# Designing a minibinder against a Hyloidea kinase domain-containing protein

The target is a protein kinase domain-containing protein from Hyloidea, possibly a single domain of it.

Target sequence: MQNDFLIDTKHFPLFIRFITAELICGLQFLHRRGIVHRDIKPDNIMLDKDGHLRIIDLGLAQDRLTASTKIRGREGTTRYMAPEMILKKPYNVAVDWWSMGIVVSRMATGNSPFFDGQQLHIVRQSITTDKPSFPLWLDADLKHLIKELLQKDPERRLGLTGDIRRHPFFGDMNWEELEQRRIVPPFKPFPHVVGIDHLDLPEDAPALHPMSNFSFLAPSWTQ

Starting binder: MEFINLQPLMLIIYYIKVVSNSGGNKEEKKKKKKQLEEKIKKFGITEEELKKMIEFAFKILKVN

Computed backbone of the complex, before any changes:
């Protein structure tokens, strides 16, 4: 027992669950008001000082959409685009649920579930034709949630159809309290912890508990 | 800083995970640190903000 800094595999899943649940609330809030965002990605997601999630950059958003209204156009960021947007088909709010699936997958695994190299035509082909890929260590409930968000047919995609809040990944989450921001985030960005420190980017990070054999091999973190 | 952008936070979290798993190769760690710093530059993060984000990433990853 050598270091004061042990990285805990239990804390990261709690963070992922909380962020995913608040993102669902945010998307449902927009969609109930007839707004499709069209550019859901980590760059457009903020955590406030208390750890609560906010969706930003509504500059690409389309308002006044009804459930029966579809729009056209190829908007947003290719690596996060739903297949119907890439294929220049009419689309609706389900494009945001697809993009959330990509965000959650990258947050949970560090990688895109699709080809994510520099050749955008191959990225587009992968999104439209390939099955999503996940590491073997990914939690089964989370993997199932992501697969249901990444249905290529928008009419089968979770979020547009079905009740995403009832997915087993969320367990007994109190969604009403979450929507009212009355669930305390599991981690606050700005509590100061006396006695630790110091904080350059670590070159010699503390020893970790055994974690998944995650390898950052894909160029998924390139823009 | 009143807000933390999720994109640089995710980059920092995964840098910490990679560095912690890569053994003692200081040259590789130093190279990856530079790559991370370059990637997060576009977000306009000050050194003080970066320190706070690293603290937050350690808390997200830390054992009780």
């Amino acid at each position: 027992m050598q270091n004061d800094f042990l990285i805990d595999t239990k804390h990261f899943p709690l963070f992922i669950r909380f962020i995913t649940a608040e993102l669902i609330c945010g998307l449902q809030f927009l969609h109930r008001r007839g707004i499709v965002h069209r550019d859901i990605k980590p760059d457009n997601i903020m955590l406030d000082k208390d750890g609560h999630l906010r969706i930003i950059d509504l500059g690409l958003a389309q308002d006044r959409l009804t459930a029966s209204t579809k729009i056209r156009g190829r908007e947003g960021t290719t690596r996060y685009m739903a297949p119907e947007m890439i294929l220049k088909k009419p689309y609706n709010v389900a494009v945001d649920w697809w993009s959330m699936g990509i965000v959650v997958s990258r947050m949970a695994t560090g990688n895109s579930p699709f080809f994510d190299g520099q050749q955008l035509h191959i990225v587009r082909q992968s999104i439209t034709t390939d099955k999503p890929s996940f590491p073997l260590w990914l939690d089964a409930d989370l993997k199932h949630l992501i697969k249901e968000l990444l249905q290529k047919d928008p009419e089968r995609r979770l979020g547009l159809t079905g009740d995403i809040r009832r997915h087993p990944f969320f367990g007994d989450m109190n969604w009403e309290e979450l929507e009212q921001r009355r669930i305390v985030p599991p981690f606050k960005p700005f509590p100061h912890v006396v006695g630790i420190d110091h904080l350059d980017l670590p070159e010699d990070a503390p020893a970790l508990h055994p974690m998944s054999n995650f390898s950052f091999l894909a160029p998924s973190w390139t823009q | 800083m009143e807000f933390i952008n999720l994109q640089p936070l995710m980059l920092i979290i995964y840098y910490i995970k990679v560095v912690s798993n890569s053994g003692g190769n200081k040259e590789e760690k130093k190279k990856k640190k530079k790559q991370l710093e370059e990637k997060i530059k576009k977000f306009g993060i000050t050194e003080e903000e970066l320190k706070k984000m690293i603290e937050f990433a350690f808390k997200i990853l830390k054992v009780n």

All structures and effects described here are a structural model's predictions, plausible but untested by experiment.

## 1. What do L6F and V63L do?

Together they bring a large predicted loss. In the binder's first helix, Phe6 keeps leucine's contacts with target Pro42 and Ile45 and adds Ile19, Leu47 and Met107. Leu63, in the binder's tail, meets target Phe5. However, the pose shifts, and binder Tyr14 loses target Phe12 and its hydrogen bonds to the Met107 and Ala108 backbone. The larger ring may fit only by displacing the helix. The starting design remains the parent, the best design so far.

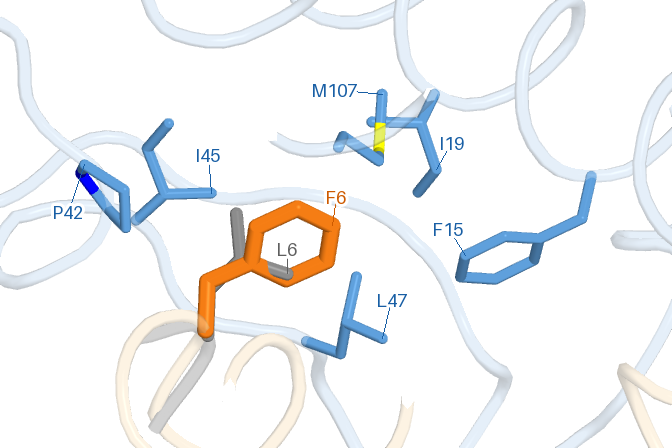
L6F near target Pro42, Ile45, Leu47 and Met107, with the old side chain gray, the new one orange and target residues blue. The close-ups each come from a single predicted structure, whose polar contacts are dashed; the text counts only contacts that most of the models share.

## 2. How does the binder respond to Y14H, K52I and V63I?

The result is a predicted gain, and all three substitutions enter the parent. His14, in the first helix, keeps tyrosine's packing on target Phe12, Thr109 and Gly110 and its hydrogen bonds to the Met107 and Gly110 backbone, while giving up those to Ala108 and Thr109. Ile52, in the third helix, rests on target Phe190 as lysine did. Ile63 finds target Leu14, Pro186 and Phe187.

The pose moves, bringing binder Tyr15 and Ile16 onto target Phe214. Added nonpolar packing may explain the gain, but no single substitution can claim it.

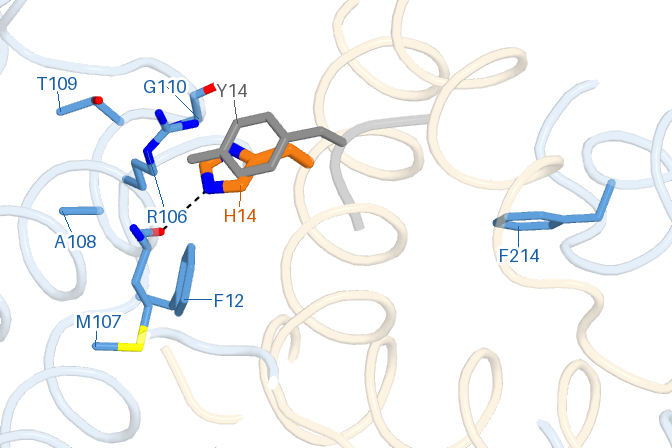
Y14H beside target Phe12, Met107, Thr109 and Gly110.

## 3. What follows from H14E, L61Y and K62Y?

A predicted loss follows, so the parent stays. Glu14 only grazes target Gly110, losing histidine's packing and hydrogen bonds. At the end of the third helix, Tyr61 covers target Ile7 and Phe12 as leucine did, and neighboring Tyr62 adds contacts with target Phe5 and Pro202. Glutamate is a plausible cause, since it lacks a ring to lay against Phe12 and places a negative charge near backbone carbonyls.

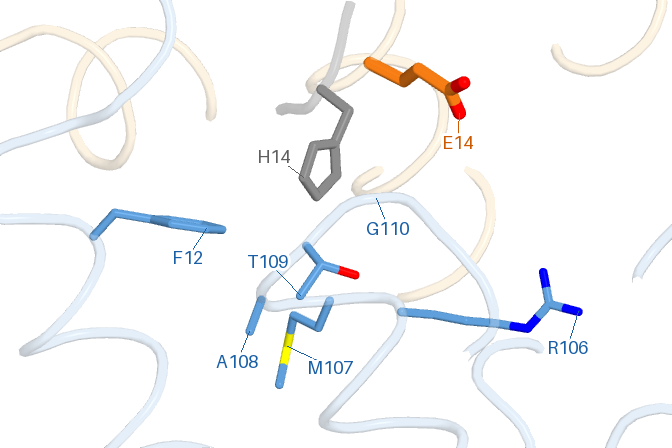
H14E near target Phe12, Met107 and Gly110.

## 4. What happens with L9H?

This substitution alone causes a large predicted loss and is dropped. Leu9, in the first helix, only brushes target Phe15 and Leu47, yet with histidine the model cannot place the binder reliably. Such light contact does not explain the result. A polar ring may be unwelcome in these oily surroundings, or may disturb the binder's own packing.

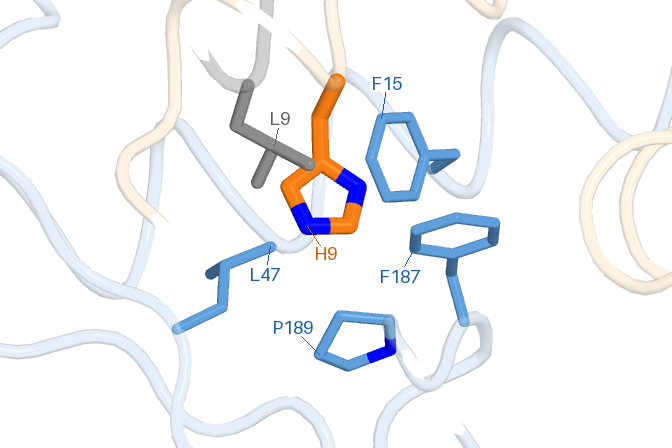
L9H near target Phe15, Leu47, Phe187 and Pro189.

## 5. What does I4P change?

It produces a large predicted loss, and the parent keeps isoleucine. In the binder's opening loop, Ile4 packs against target Pro189 and Phe190 and forms a backbone hydrogen bond with Leu47, a strand residue. Pro4 loses all of this, and the loop settles differently. Proline has no backbone NH and restricts the chain's shape, which probably makes it a poor partner for a strand edge.

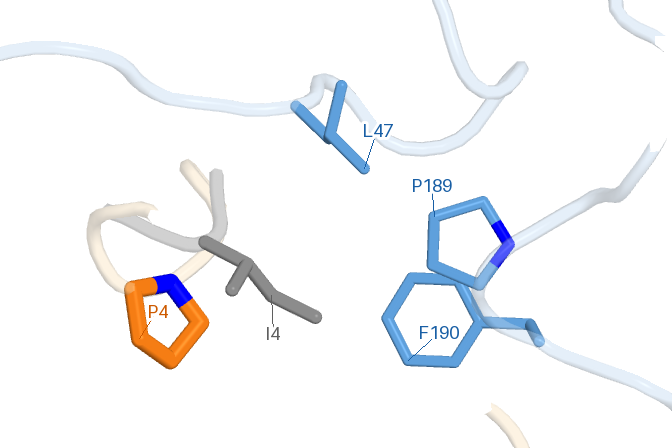
I4P beside target Leu47, Pro189 and Phe190.

## 6. How do L6N and L61Q fare?

The pair is rejected with a large predicted loss. In the parent, Leu6 lies against target Pro42 and Ile45, and Leu61 against Ile7 and Phe12. With amides in both places, no dependable pose emerges. Burying polar groups on these hydrophobic patches is probably costly, though the two effects cannot be separated.

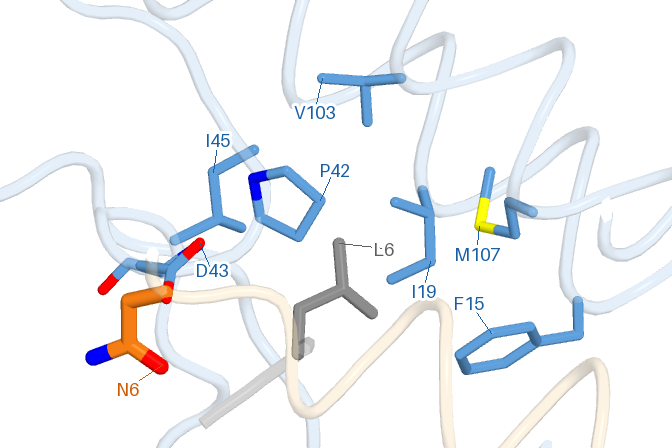
L6N overlaid on the parent's pose, near target Pro42, Ile45 and Met107.

## 7. What comes of M10A, K17D and F56E?

They give a large predicted loss, leaving the parent unchanged. In the first helix, Met10 normally packs on target Pro42, Arg106 and Met107, and Lys17 on Thr9, Lys10 and Phe12. In the third, Phe56 sits against target Leu47, Phe187, Lys188 and Pro189. The variant has no trustworthy pose. Shortening methionine, reversing a charge and putting an acid on a nonpolar patch could each contribute.

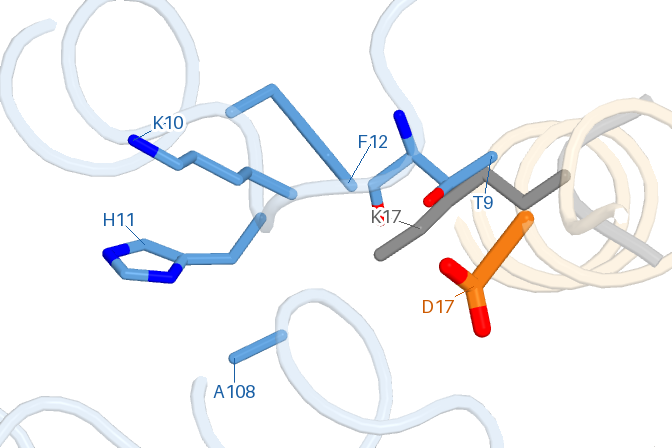
K17D overlaid on the parent's pose, near target Thr9, Lys10 and Phe12.

## 8. What is the effect of F43Y and K62G?

They yield a predicted gain and make the new parent. In the second helix, Phe43 scarcely reaches target Asp43, whereas Tyr43 packs against it and forms a hydrogen bond. In the tail, Gly62 lightly touches target Leu6, Asp8 and His11, where lysine had no lasting partner.

As the pose adjusts, binder Lys59 and Ile60 gain backbone hydrogen bonds with target His11 and Phe12, while binder Tyr15 leaves target Phe214 and Phe216. Glycine's flexibility may help the nearby backbone settle, but neither substitution is tested alone.

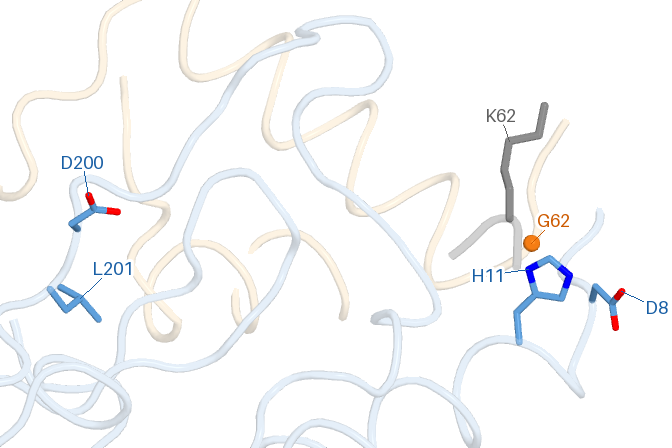
K62G near target Asp8 and His11.

## 9. What does M1L do?

It makes no appreciable predicted difference, so Met1 stays. The pose shifts, but both side chains rest on target Phe190 at the start of the binder. Either flexible, nonpolar residue seems adequate for that ring.

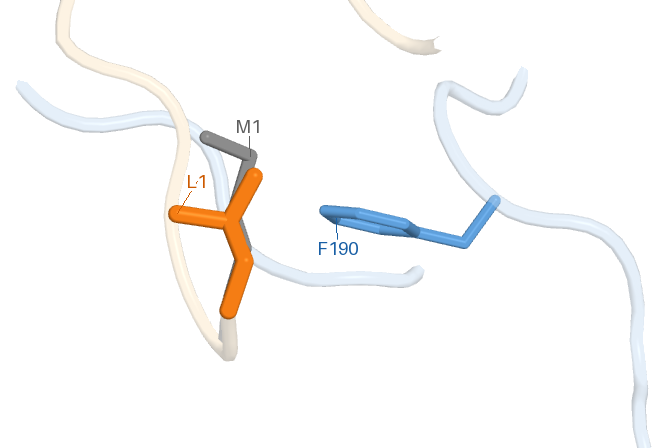
M1L beside target Phe190.

## 10. How does E2L compare with the parent?

The prediction is about level, and Glu2 is retained. This opening-loop residue skims target Leu47, Asp48 and Lys49, while Leu2 meets target Trp221 in an altered pose. Leucine suits an aromatic partner, yet the new contact brings no evident net benefit.

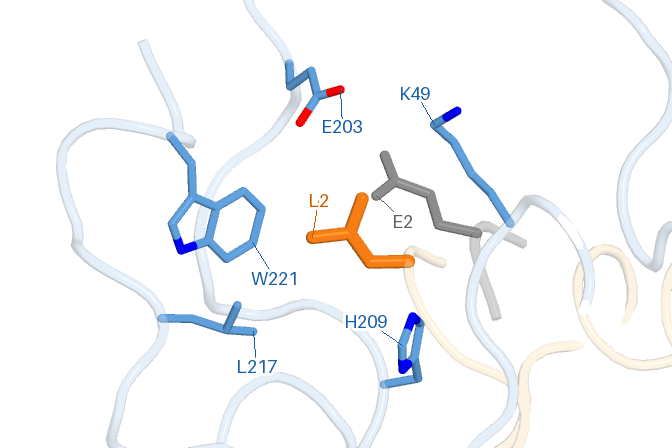
E2L near target Lys49, Leu217 and Trp221.

## 11. What results from F3Y, K59R and I60T?

The outcome is a large predicted loss, and none is kept. In the opening loop, Tyr3 preserves phenylalanine's packing on target Met46, Asp48 and Arg54 and adds a hydrogen bond to Arg54. In the third helix, Arg59 loses the backbone hydrogen bond to target His11, keeps the bond to Lys188 and gains Pro189 and Pro191.

Thr60 retains its backbone bond to target Phe12 and its packing on Phe15 and Phe187, but no longer packs on Phe12. A smaller, polar side chain may suit this aromatic cluster poorly, although the other substitutions and a shifted pose cloud the cause.

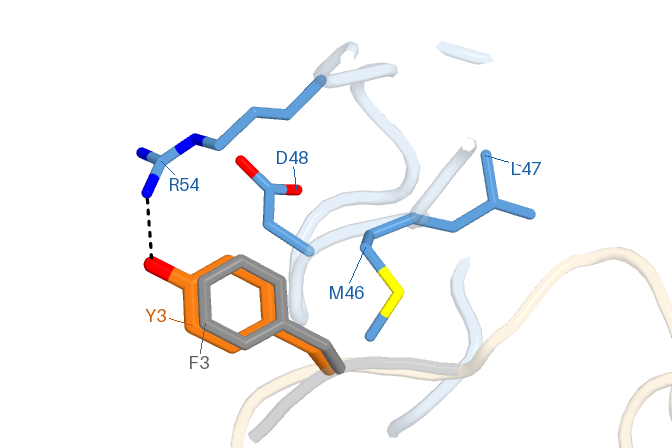
F3Y beside target Met46, Asp48 and Arg54.

## 12. What happens with K26W?

There is essentially no predicted change, and the parent stands. The pose moves, but neither residue at this second-helix position makes steady contact with the target, so the large ring apparently has nothing to offer.

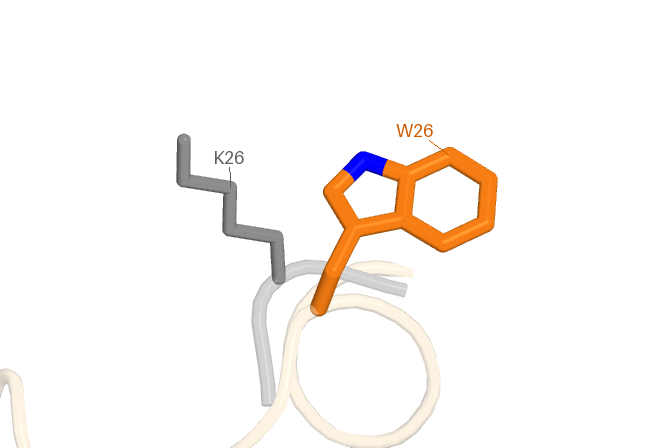
K26W, with no target residue close enough to draw.

## 13. How do S20D, N21S and L61N affect the design?

They lead to a predicted loss and are discarded. At the end of the first helix, Asp20 loses serine's contact with target Ile7. Loop position 21 stays clear of the target with either residue. Asn61 gives up leucine's packing on target Ile7 and Phe12, along with a backbone hydrogen bond to Asp8. Uncovering this hydrophobic patch is a likely reason, though the pose also changes elsewhere.

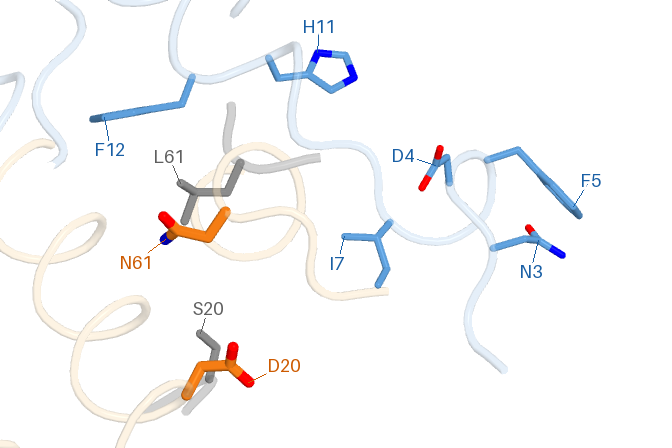
L61N and S20D near target Phe5, Ile7 and Phe12.

## 14. What does S20K do?

The predicted effect is neutral, so serine remains. In a shifted pose, Lys20 only just reaches target Ile7, against which Ser20 packs. That contact seems dispensable, which points tentatively toward Asn61 in the previous round, though aspartate may behave differently from lysine.

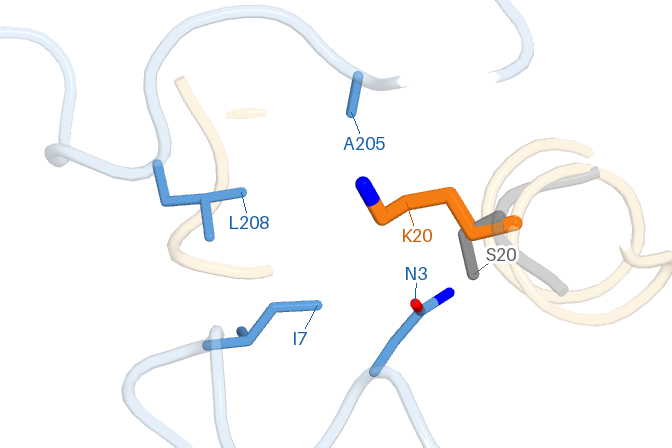
S20K near target Asn3 and Ile7.

## 15. What follows from K59T?

The prediction hardly moves, and the parent keeps Lys59. Thr59 maintains the backbone hydrogen bond to target His11 and trades lysine's bond to the Lys188 backbone for packing on Phe187. The exchange appears even, suggesting that a positive charge is not required here.

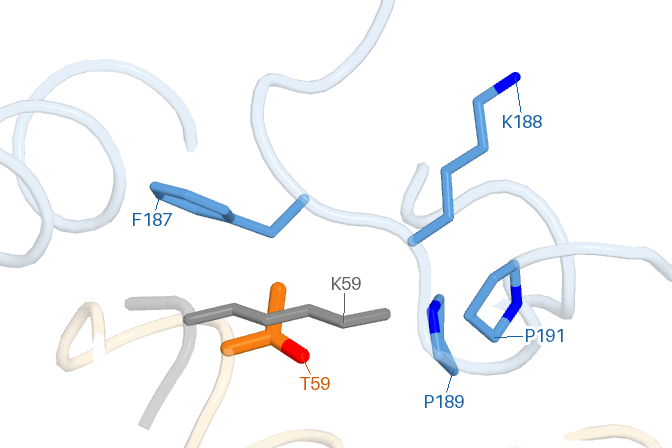
K59T near target Phe187 and Lys188.

## 16. How does Y43D fare?

It earns a predicted gain and is carried forward. The binder gives up tyrosine's packing and hydrogen bond with target Asp43 and puts a like charge nearby, so the local contacts do not explain the result. The pose shifts, however: binder Ile12 and Tyr15 gain packing on target Phe214, and Tyr15 bonds to the Asn213 backbone. The benefit may come from this repositioning.

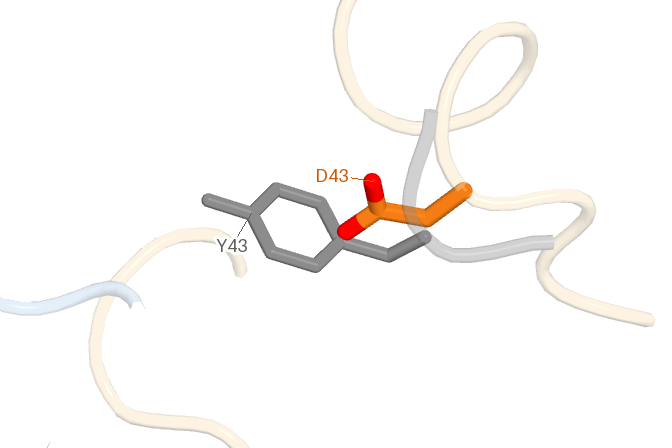
Y43D, with no target residue close enough to draw.

## What does this target want from a binder?

The best design overall comes from round 16. It carries Y14H, F43D, K52I, K62G and V63I, with a confidently modelled interface and a large predicted gain over the start.

Final binder: MEFINLQPLMLIIHYIKVVSNSGGNKEEKKKKKKQLEEKIKKDGITEEELKIMIEFAFKILGIN

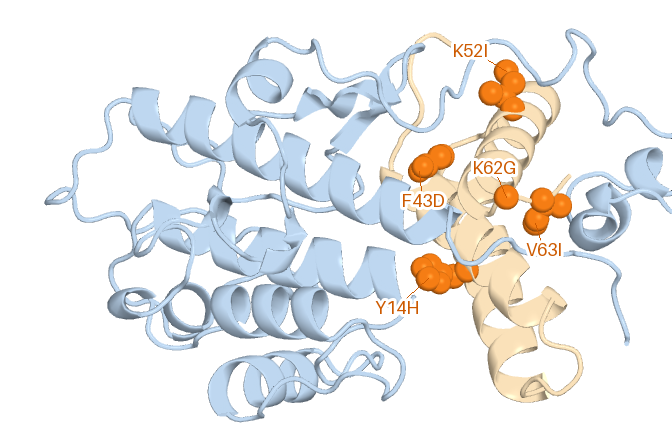
The final complex, with the target pale blue, the binder pale orange and side chains that differ from the start as orange spheres.

The predictions favor a broad hydrophobic interface anchored by backbone hydrogen bonds. Binder Ile4 and Leu6 pair with target Leu47 and Ile45, while Ile60 and Leu61 pair with Phe12 and Asp8. Aliphatic side chains suit these positions, as well as position 9.

Binder Met10 covers target Pro42 and Met107, and aromatic Phe56 covers Leu47 and Phe187. Position 14 appears to favor a ring that can donate hydrogen bonds near target Gly110. Packing by binder Tyr15 and its nonpolar neighbors on target Phe214 accompanies two of the gains. Aspartate outperforms tyrosine at binder position 43, while positions 1, 2, 20, 26 and 59 each tolerate an alternative.

The clearest substitutions to avoid are proline at 4 and histidine at 9. With less certainty, because they are tried only in combination, the predictions also discourage phenylalanine at 6, glutamate at 14, and polar replacements at 6, 56, 60 and 61.